The starting design is a 66-residue minibinder that lays its second and third helices against the target, a chromosomal replication initiator DnaA C-terminal domain-containing protein from Hymenobacteraceae.

Target sequence: METEVNLDFIQKTVAEYFQVSLDSLKAKTRKKEIVTARQVAMYFAKEFTSHSLKSIGYHFGGRDHSTVIHSVQTVSDLIDTDKKFKASIQELQKKFKSKAG

Starting design: GAPELTEAELAAAAERLIAEFRREEGLSEERVRILYEFFRRYRRFIRGPPEQARRKLRRAVRLILN

In silico complex, binder last:
Amino acid sequence: METEVNLDFIQKTVAEYFQVSLDSLKAKTRKKEIVTARQVAMYFAKEFTSHSLKSIGYHFGGRDHSTVIHSVQTVSDLIDTDKKFKASIQELQKKFKSKAG
Amino acid sequence: GAPELTEAELAAAAERLIAEFRREEGLSEERVRILYEFFRRYRRFIRGPPEQARRKLRRAVRLILN
């Protein structure tokens, strides 16, 4: 009955938080809100799972490892420069820490 | 602001950083290829003052290693 933090859970949680569809995280769309949610989901996938960069990319519409690296760096930069964004990431992070703990 | 690295200078900086990590961390050939591919595709996002460029390259290596 223990629920672990996996890619599916991260994708669903982030999609819900940003109010985007789960399918949009895997799509090619470049709409800002969806791109942001997708990048945040990749960031948490790298942070909270043992999936390789290639495996993470596969779960996000067949994106390559370079896209995953760039997405994680973009989120990291936003955390450092946007206080509201940082607060959002911290709120989401609690959901994953609570679930894992 | 500060002088930006030319394409050749950025490539040379990337080569030096990769060599440093291969010596100290033991990057596999696959990991090195991934890092070069990232650099080739996203080097415009790592342009800027040399210190910022090095910092972004180091972060990319860290992500690849983990």

From binder helix 2, I34, F38, Y42 and F45 cover the target between H65 and H70, while R41 pairs with target D64. From helix 3, K56 and R59 reach target Q73 and D77, and L63 and I64 meet target I69. All structures and outcomes here are computed predictions, not experimental measurements.

Every edit is to the binder. Each mutant is made from, and compared with, the baseline, meaning the best design so far.

Problem: L63I changes a helix 3 leucine that rests against target K46, I69 and V72. Where does this mutant land relative to the baseline?

Solution: Above it in predicted binding, so L63I is kept. I63 still touches I69 and V72, adds target Q73 and makes a backbone hydrogen bond with K46. Binder R59 also gains target S76 and a salt bridge to D80. Branching nearer the backbone may fit this patch better.

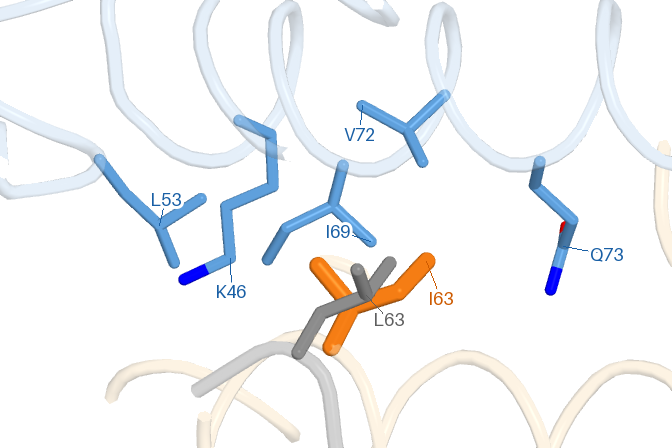
L63I beside target K46, I69, V72 and Q73, with the old side chain gray, the new one orange and target residues blue. The close-ups each come from a single predicted structure, whose polar contacts are dashed; only those that persist from model to model count as bonds in the text.

Problem: K56R replaces a helix 3 lysine that lies against target Q73 and makes a backbone hydrogen bond with it. Does the edit favour or disfavour binding?

Solution: It strongly disfavours predicted binding, and K56 stays. The mutant cannot be placed reliably on the target, so no contacts explain why an edit that preserves the charge costs so much.

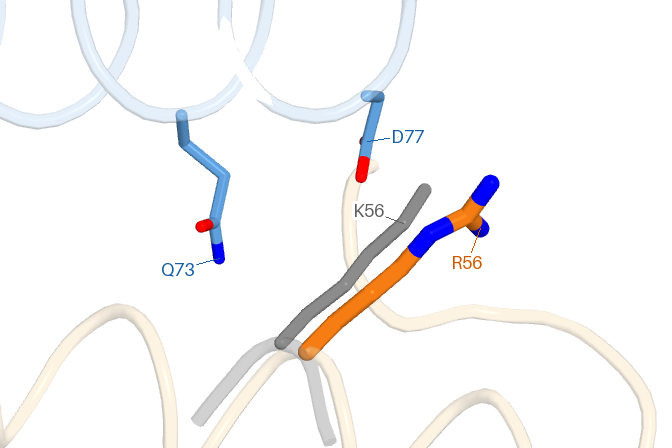
K56R with target Q73 and D77.

Problem: E37D shortens a helix 2 glutamate that hydrogen-bonds to target H65. What's the verdict?

Solution: Unfavourable, with weaker predicted binding, so the baseline stands. D37 only grazes target H65 and S66. Being one carbon shorter, it probably cannot reach far enough for a bond that seems useful in this baseline.

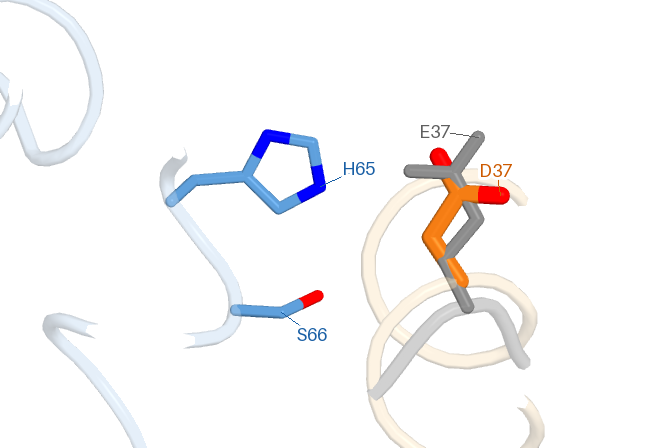
E37D with target H65 and S66.

Problem: I34V+F38Y alters helix 2, where I34 touches target H65, and F38 lies over target S66, I69 and H70 with a backbone hydrogen bond to S66. Where does the pair land?

Solution: Far above the baseline in predicted binding, and both edits are carried forward. V34 still touches H65. Y38 keeps the ring contacts, loses the backbone bond and hydrogen-bonds to target Q73, which also gains a contact with binder F45 and a hydrogen bond from R59. The new hydroxyl may help organise this cluster, though this mutant alone cannot divide the credit.

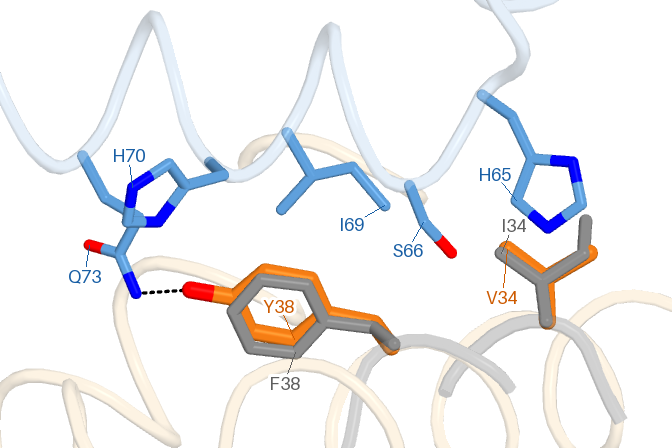
I34V+F38Y with target H65, S66, I69, H70 and Q73.

Problem: Y42H+F45R replaces two helix 2 rings. Y42 sits against target S66, T67 and H70, and F45 against H70 and Q73. Is binding favoured or disfavoured?

Solution: Heavily disfavoured in the prediction, which finds no dependable arrangement for the complex. Neither edit is kept. A smaller polar ring and a flexible charged chain may cover H70 poorly, but either edit could be responsible.

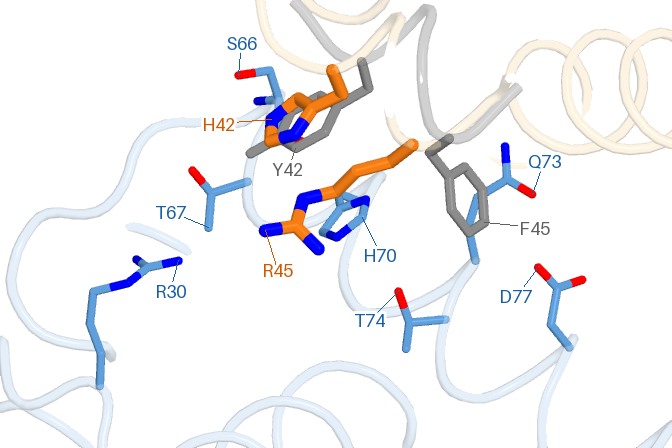
Y42H+F45R with target residues including S66, T67, H70 and Q73.

Problem: E37D is made again, now alongside V34 and Y38, with E37 still hydrogen-bonded to target H65. What's the verdict?

Solution: Neutral. Predicted binding is about unchanged, and E37 remains. D37 again only brushes target H65 and S66, so the cost of shortening this side chain seems to depend on the rest of the interface.

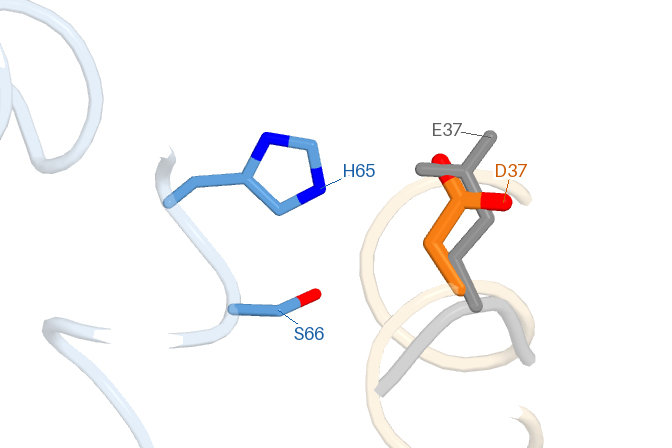
E37D beside target H65 and S66.

Problem: K56R is made on the current baseline, where K56 has a backbone hydrogen bond with target Q73 and a salt bridge to D77. Where does the mutant land?

Solution: Above the baseline, with stronger predicted binding, and R56 is adopted. It makes the same contacts as lysine, so these do not explain the gain, although arginine's broad charged group may pair better with aspartate. The same edit fares very badly before I34V+F38Y, so its value depends on the surrounding sequence.

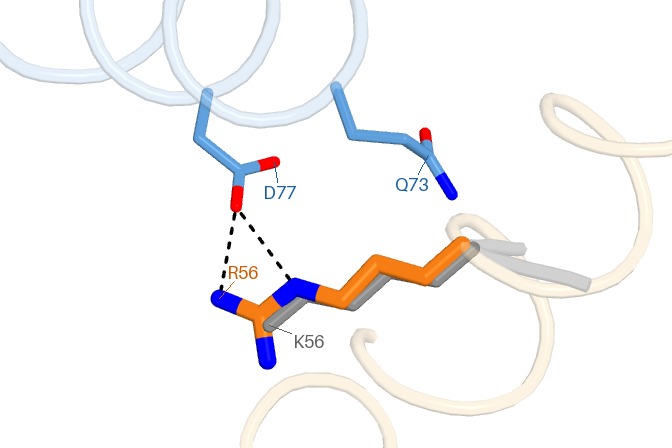
K56R beside target Q73 and D77.

Problem: Y38F removes the hydroxyl from a residue that covers target S66, I69 and H70 and hydrogen-bonds to Q73. Does this favour or disfavour binding?

Solution: It greatly disfavours predicted binding, leaving the binder's placement uncertain, and Y38 stays. This isolates the hydroxyl, which probably matters through its bond to Q73. Both mutants that combine F38 with R56 lack a reliable placement, suggesting that the arginine helps only with the tyrosine present.

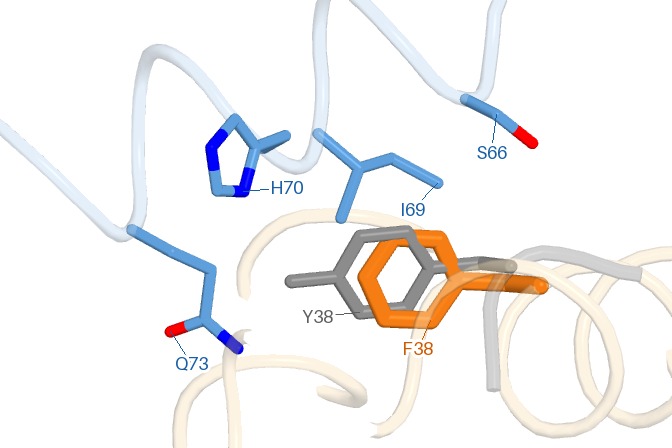
Y38F, laid onto the earlier design's pose, with target S66, I69, H70 and Q73.

Problem: P50A replaces a helix 3 proline that has no lasting contact with the target. What's the verdict?

Solution: Unfavourable, with much weaker predicted binding, so P50 is retained. A50 makes no lasting contact either, yet binder V34 and E37 lose target H65, and Y38 loses H70. Proline restricts the backbone and may set how the two helices lie, which would explain an effect at a distance.

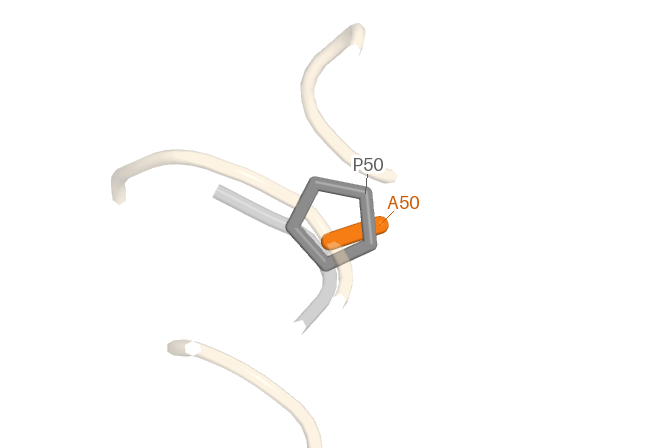
P50A, with the old binder laid onto the new pose and no target residue near enough to draw.

Problem: Y42R puts arginine in place of the helix 2 tyrosine that now contacts target S66 and H70. Where does it land relative to the baseline?

Solution: Far below it in predicted binding, and the edit is dropped. No trustworthy bound structure emerges. A flat aromatic ring probably suits the surface at H70 better than a flexible, positively charged chain.

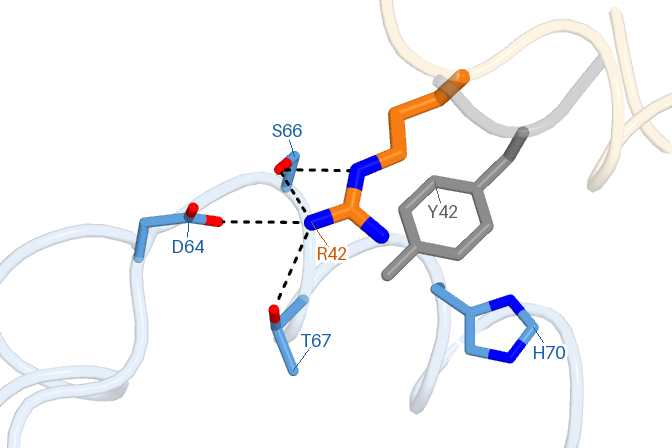
Y42R with target D64, S66, T67 and H70.

Problem: R59W changes a helix 3 arginine that touches target Q73 and S76, hydrogen-bonds to the side chain and backbone of Q73, and forms a salt bridge with D77. Is binding favoured or disfavoured?

Solution: Predicted binding is sharply disfavoured, with no clear docking position, and R59 stays. Tryptophan is bulky and uncharged, so it probably cannot replace either the salt bridge or arginine's spread of hydrogen bonds.

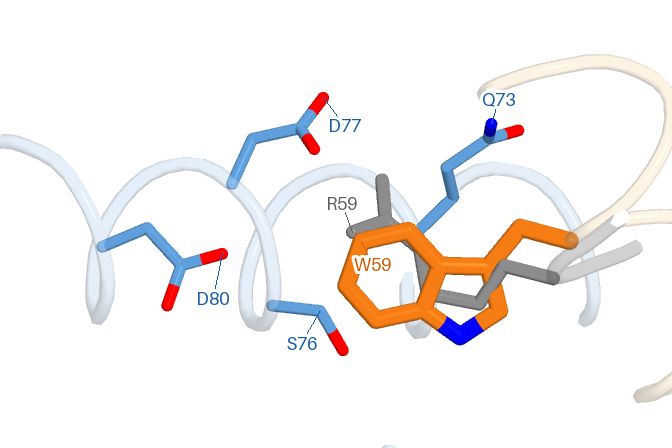
R59W with target Q73, S76, D77 and D80.

Problem: E25F+V34I changes E25 in helix 1, which has no persistent target contact, and V34, which leans on target H65. What's the verdict?

Solution: Unfavourable. Predicted binding weakens, and neither edit is kept. F25 finds no persistent contact and I34 still meets H65, so the contacts neither explain the loss nor show which edit causes it.

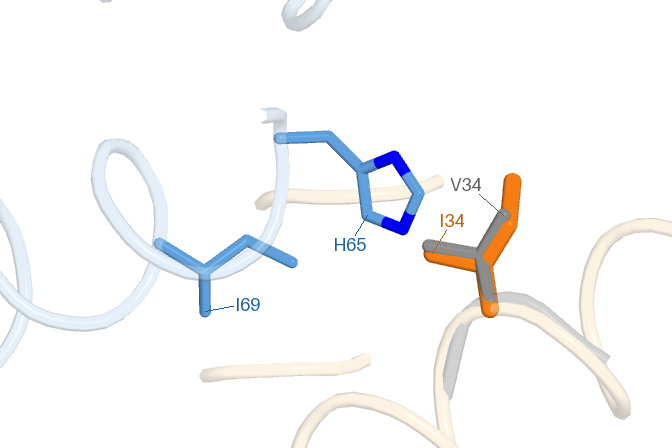
The V34I edit with target H65 and I69.

Problem: R41A replaces the helix 2 arginine that forms a salt bridge with target D64. Where does this mutant land?

Solution: Far below the baseline in predicted binding, so R41 remains. A41 only skims target S66. Binder Y38 gains a backbone hydrogen bond with S66 and Y42 gains contact with target T67, but these apparently cannot make up for the lost charge pair.

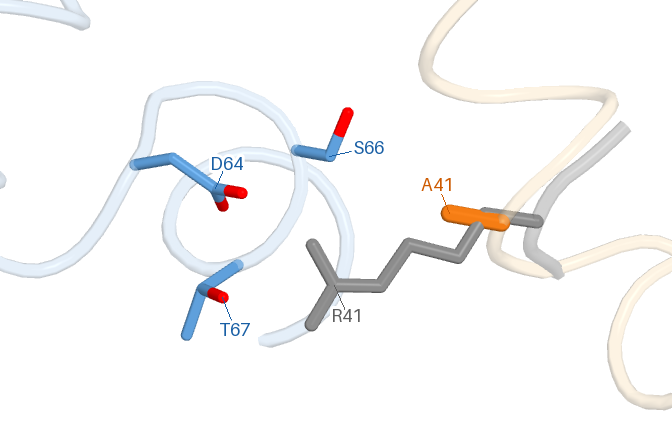
R41A with target D64, S66 and T67.

Problem: E37R+I63Q edits both contact helices. E37 hydrogen-bonds to target H65, while I63 nestles against target I69, V72 and Q73 and has a backbone hydrogen bond with K46. Does the pair favour or disfavour binding?

Solution: It strongly disfavours predicted binding and is discarded, with no convincing complex to inspect. Reversing the charge near H65 could be costly, as could putting a polar amide on a hydrophobic patch, and the two effects cannot be separated.

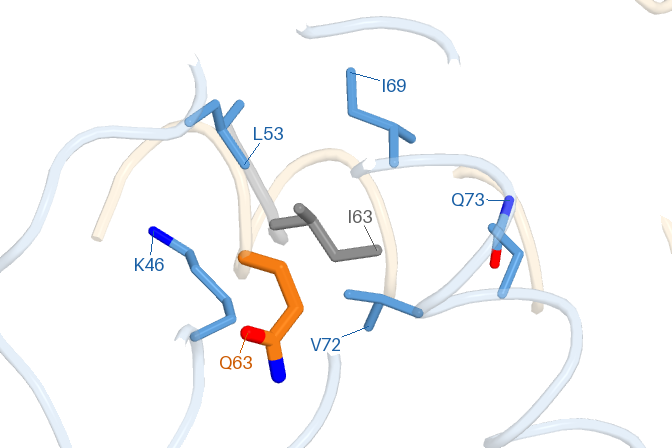
The I63Q edit, laid onto the earlier design's pose, with target K46, L53, I69, V72 and Q73.

Problem: E37K+R56F replaces the glutamate bonded to target H65 and the arginine that has a salt bridge to target D77 and a backbone hydrogen bond with Q73. What's the verdict?

Solution: Unfavourable, with far weaker predicted binding and no settled position on the target. The baseline is unchanged. Lysine reverses one charge and phenylalanine removes another, so either or both may disrupt a polar pairing.

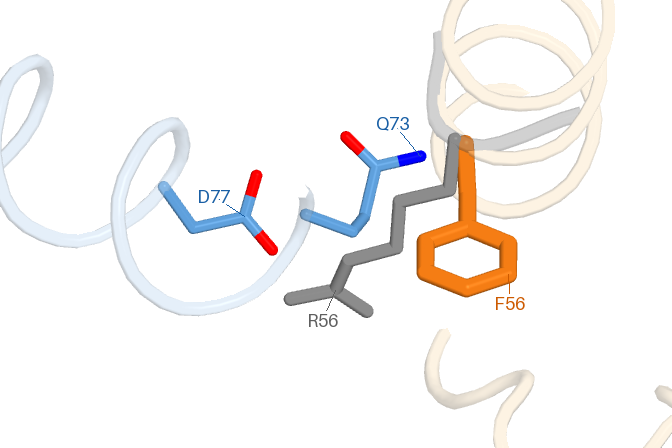
The R56F edit with target Q73 and D77.

Problem: R56H changes only that arginine, the partner of target Q73 and D77. Where does it land relative to the baseline?

Solution: Far below it in predicted binding, and R56 stays. H56 keeps the backbone bond, rests against Q73 and adds a hydrogen bond to it, but has no salt bridge to D77. Binder Y38 loses its hydrogen bond to Q73, and F45 its contact there. Shorter and mostly neutral, histidine seems to give up the charge pair while disturbing the other partners of Q73.

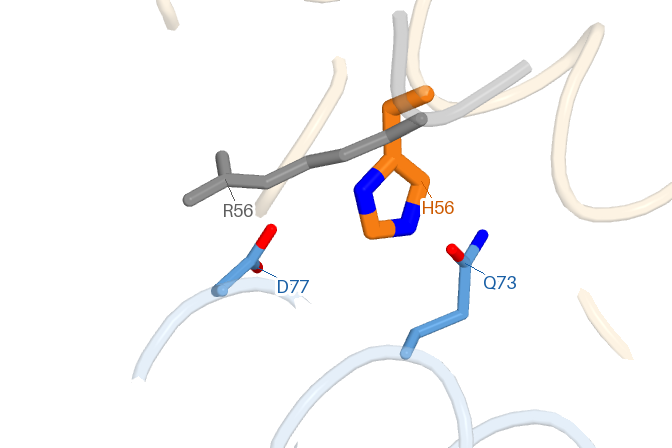
R56H with target Q73 and D77.

Problem: E37L puts a hydrophobic side chain where glutamate hydrogen-bonds to target H65. Is binding favoured or disfavoured?

Solution: Greatly disfavoured in the prediction, so the edit is set aside. L37 holds no stable contact, binder V34 loses H65, and Y38 loses target S66 and H70. Aspartate also lacks the hydrogen bond yet costs less, which suggests that an acidic or polar side chain here helps seat helix 2 beyond making that bond.

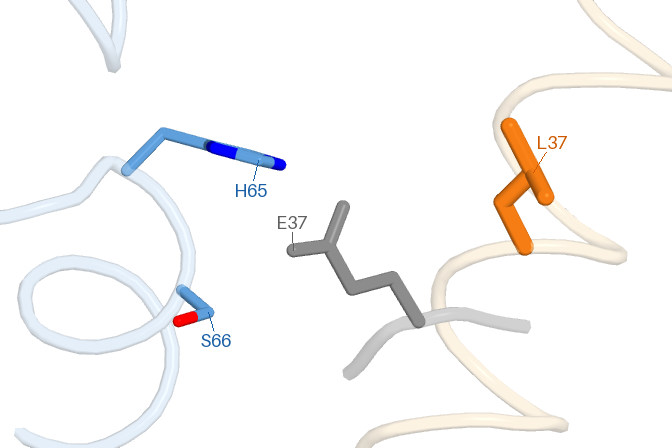
E37L with target H65 and S66.

Problem: Y42T swaps the tyrosine lying against target S66 and H70 for a small residue that also carries a hydroxyl. What's the verdict?

Solution: Unfavourable. Predicted binding is much weaker, the bound arrangement is uncertain, and Y42 is kept. A hydroxyl alone appears insufficient, and together with the other edits at this position, the result points to a need for the large aromatic ring.

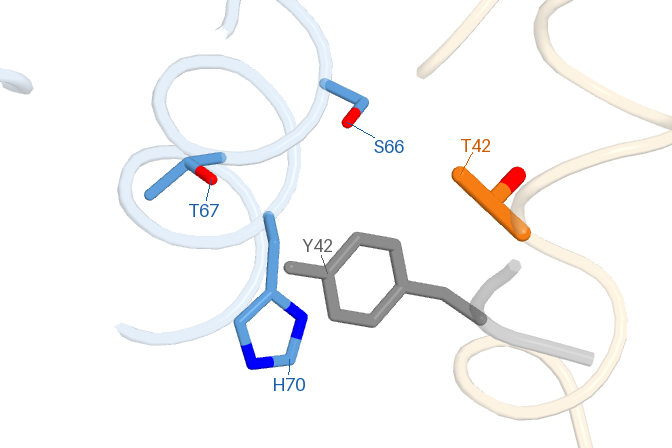
Y42T with target S66, T67 and H70.

The best design overall is I34V+F38Y+K56R+L63I. Its predicted binding is far better than that of the starting design, and its interface is modelled with confidence.

Final design: GAPELTEAELAAAAERLIAEFRREEGLSEERVRVLYEYFRRYRRFIRGPPEQARRRLRRAVRIILN

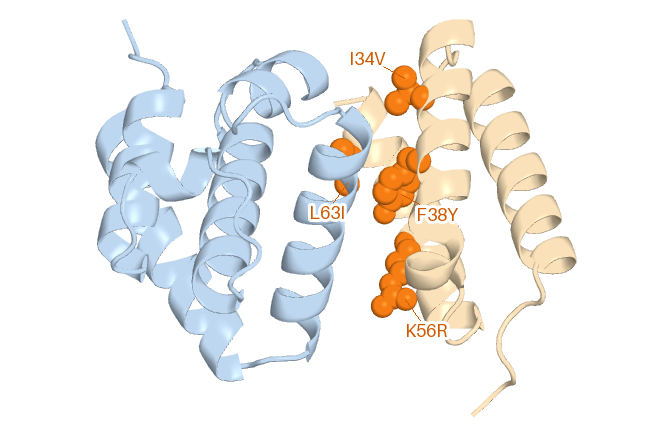
The whole final complex, with the target pale blue, the binder pale orange and the side chains that differ from the start as orange spheres.

Against this target, the predictions favour a binder that surrounds target Q73, covers H70 with aromatic rings and offers arginines to D64 and D77. On binder helix 2, that means tyrosine at 38, with its hydroxyl reaching Q73, a large ring at 42, and R41 for D64. F45 joins the aromatic cover, though it is never edited alone. Binder V34 and E37 meet target H65, and aspartate at 37 is tolerated in only one of two backgrounds.

On helix 3, the predictions favour arginine at 59 and, once Y38 is present, at 56, both engaging target Q73 and D77. Isoleucine at 63 suits the hydrophobic patch at target I69 and V72, with binder I64 alongside, while I63 and the loop residue N66 make backbone hydrogen bonds with target K46.

The predictions argue against removing the hydroxyl at binder position 38, replacing the ring at 42 with a small or charged side chain, neutralising 41, 56 or 59, or putting leucine at 37. They also favour keeping P50, even though it has no lasting contact with the target.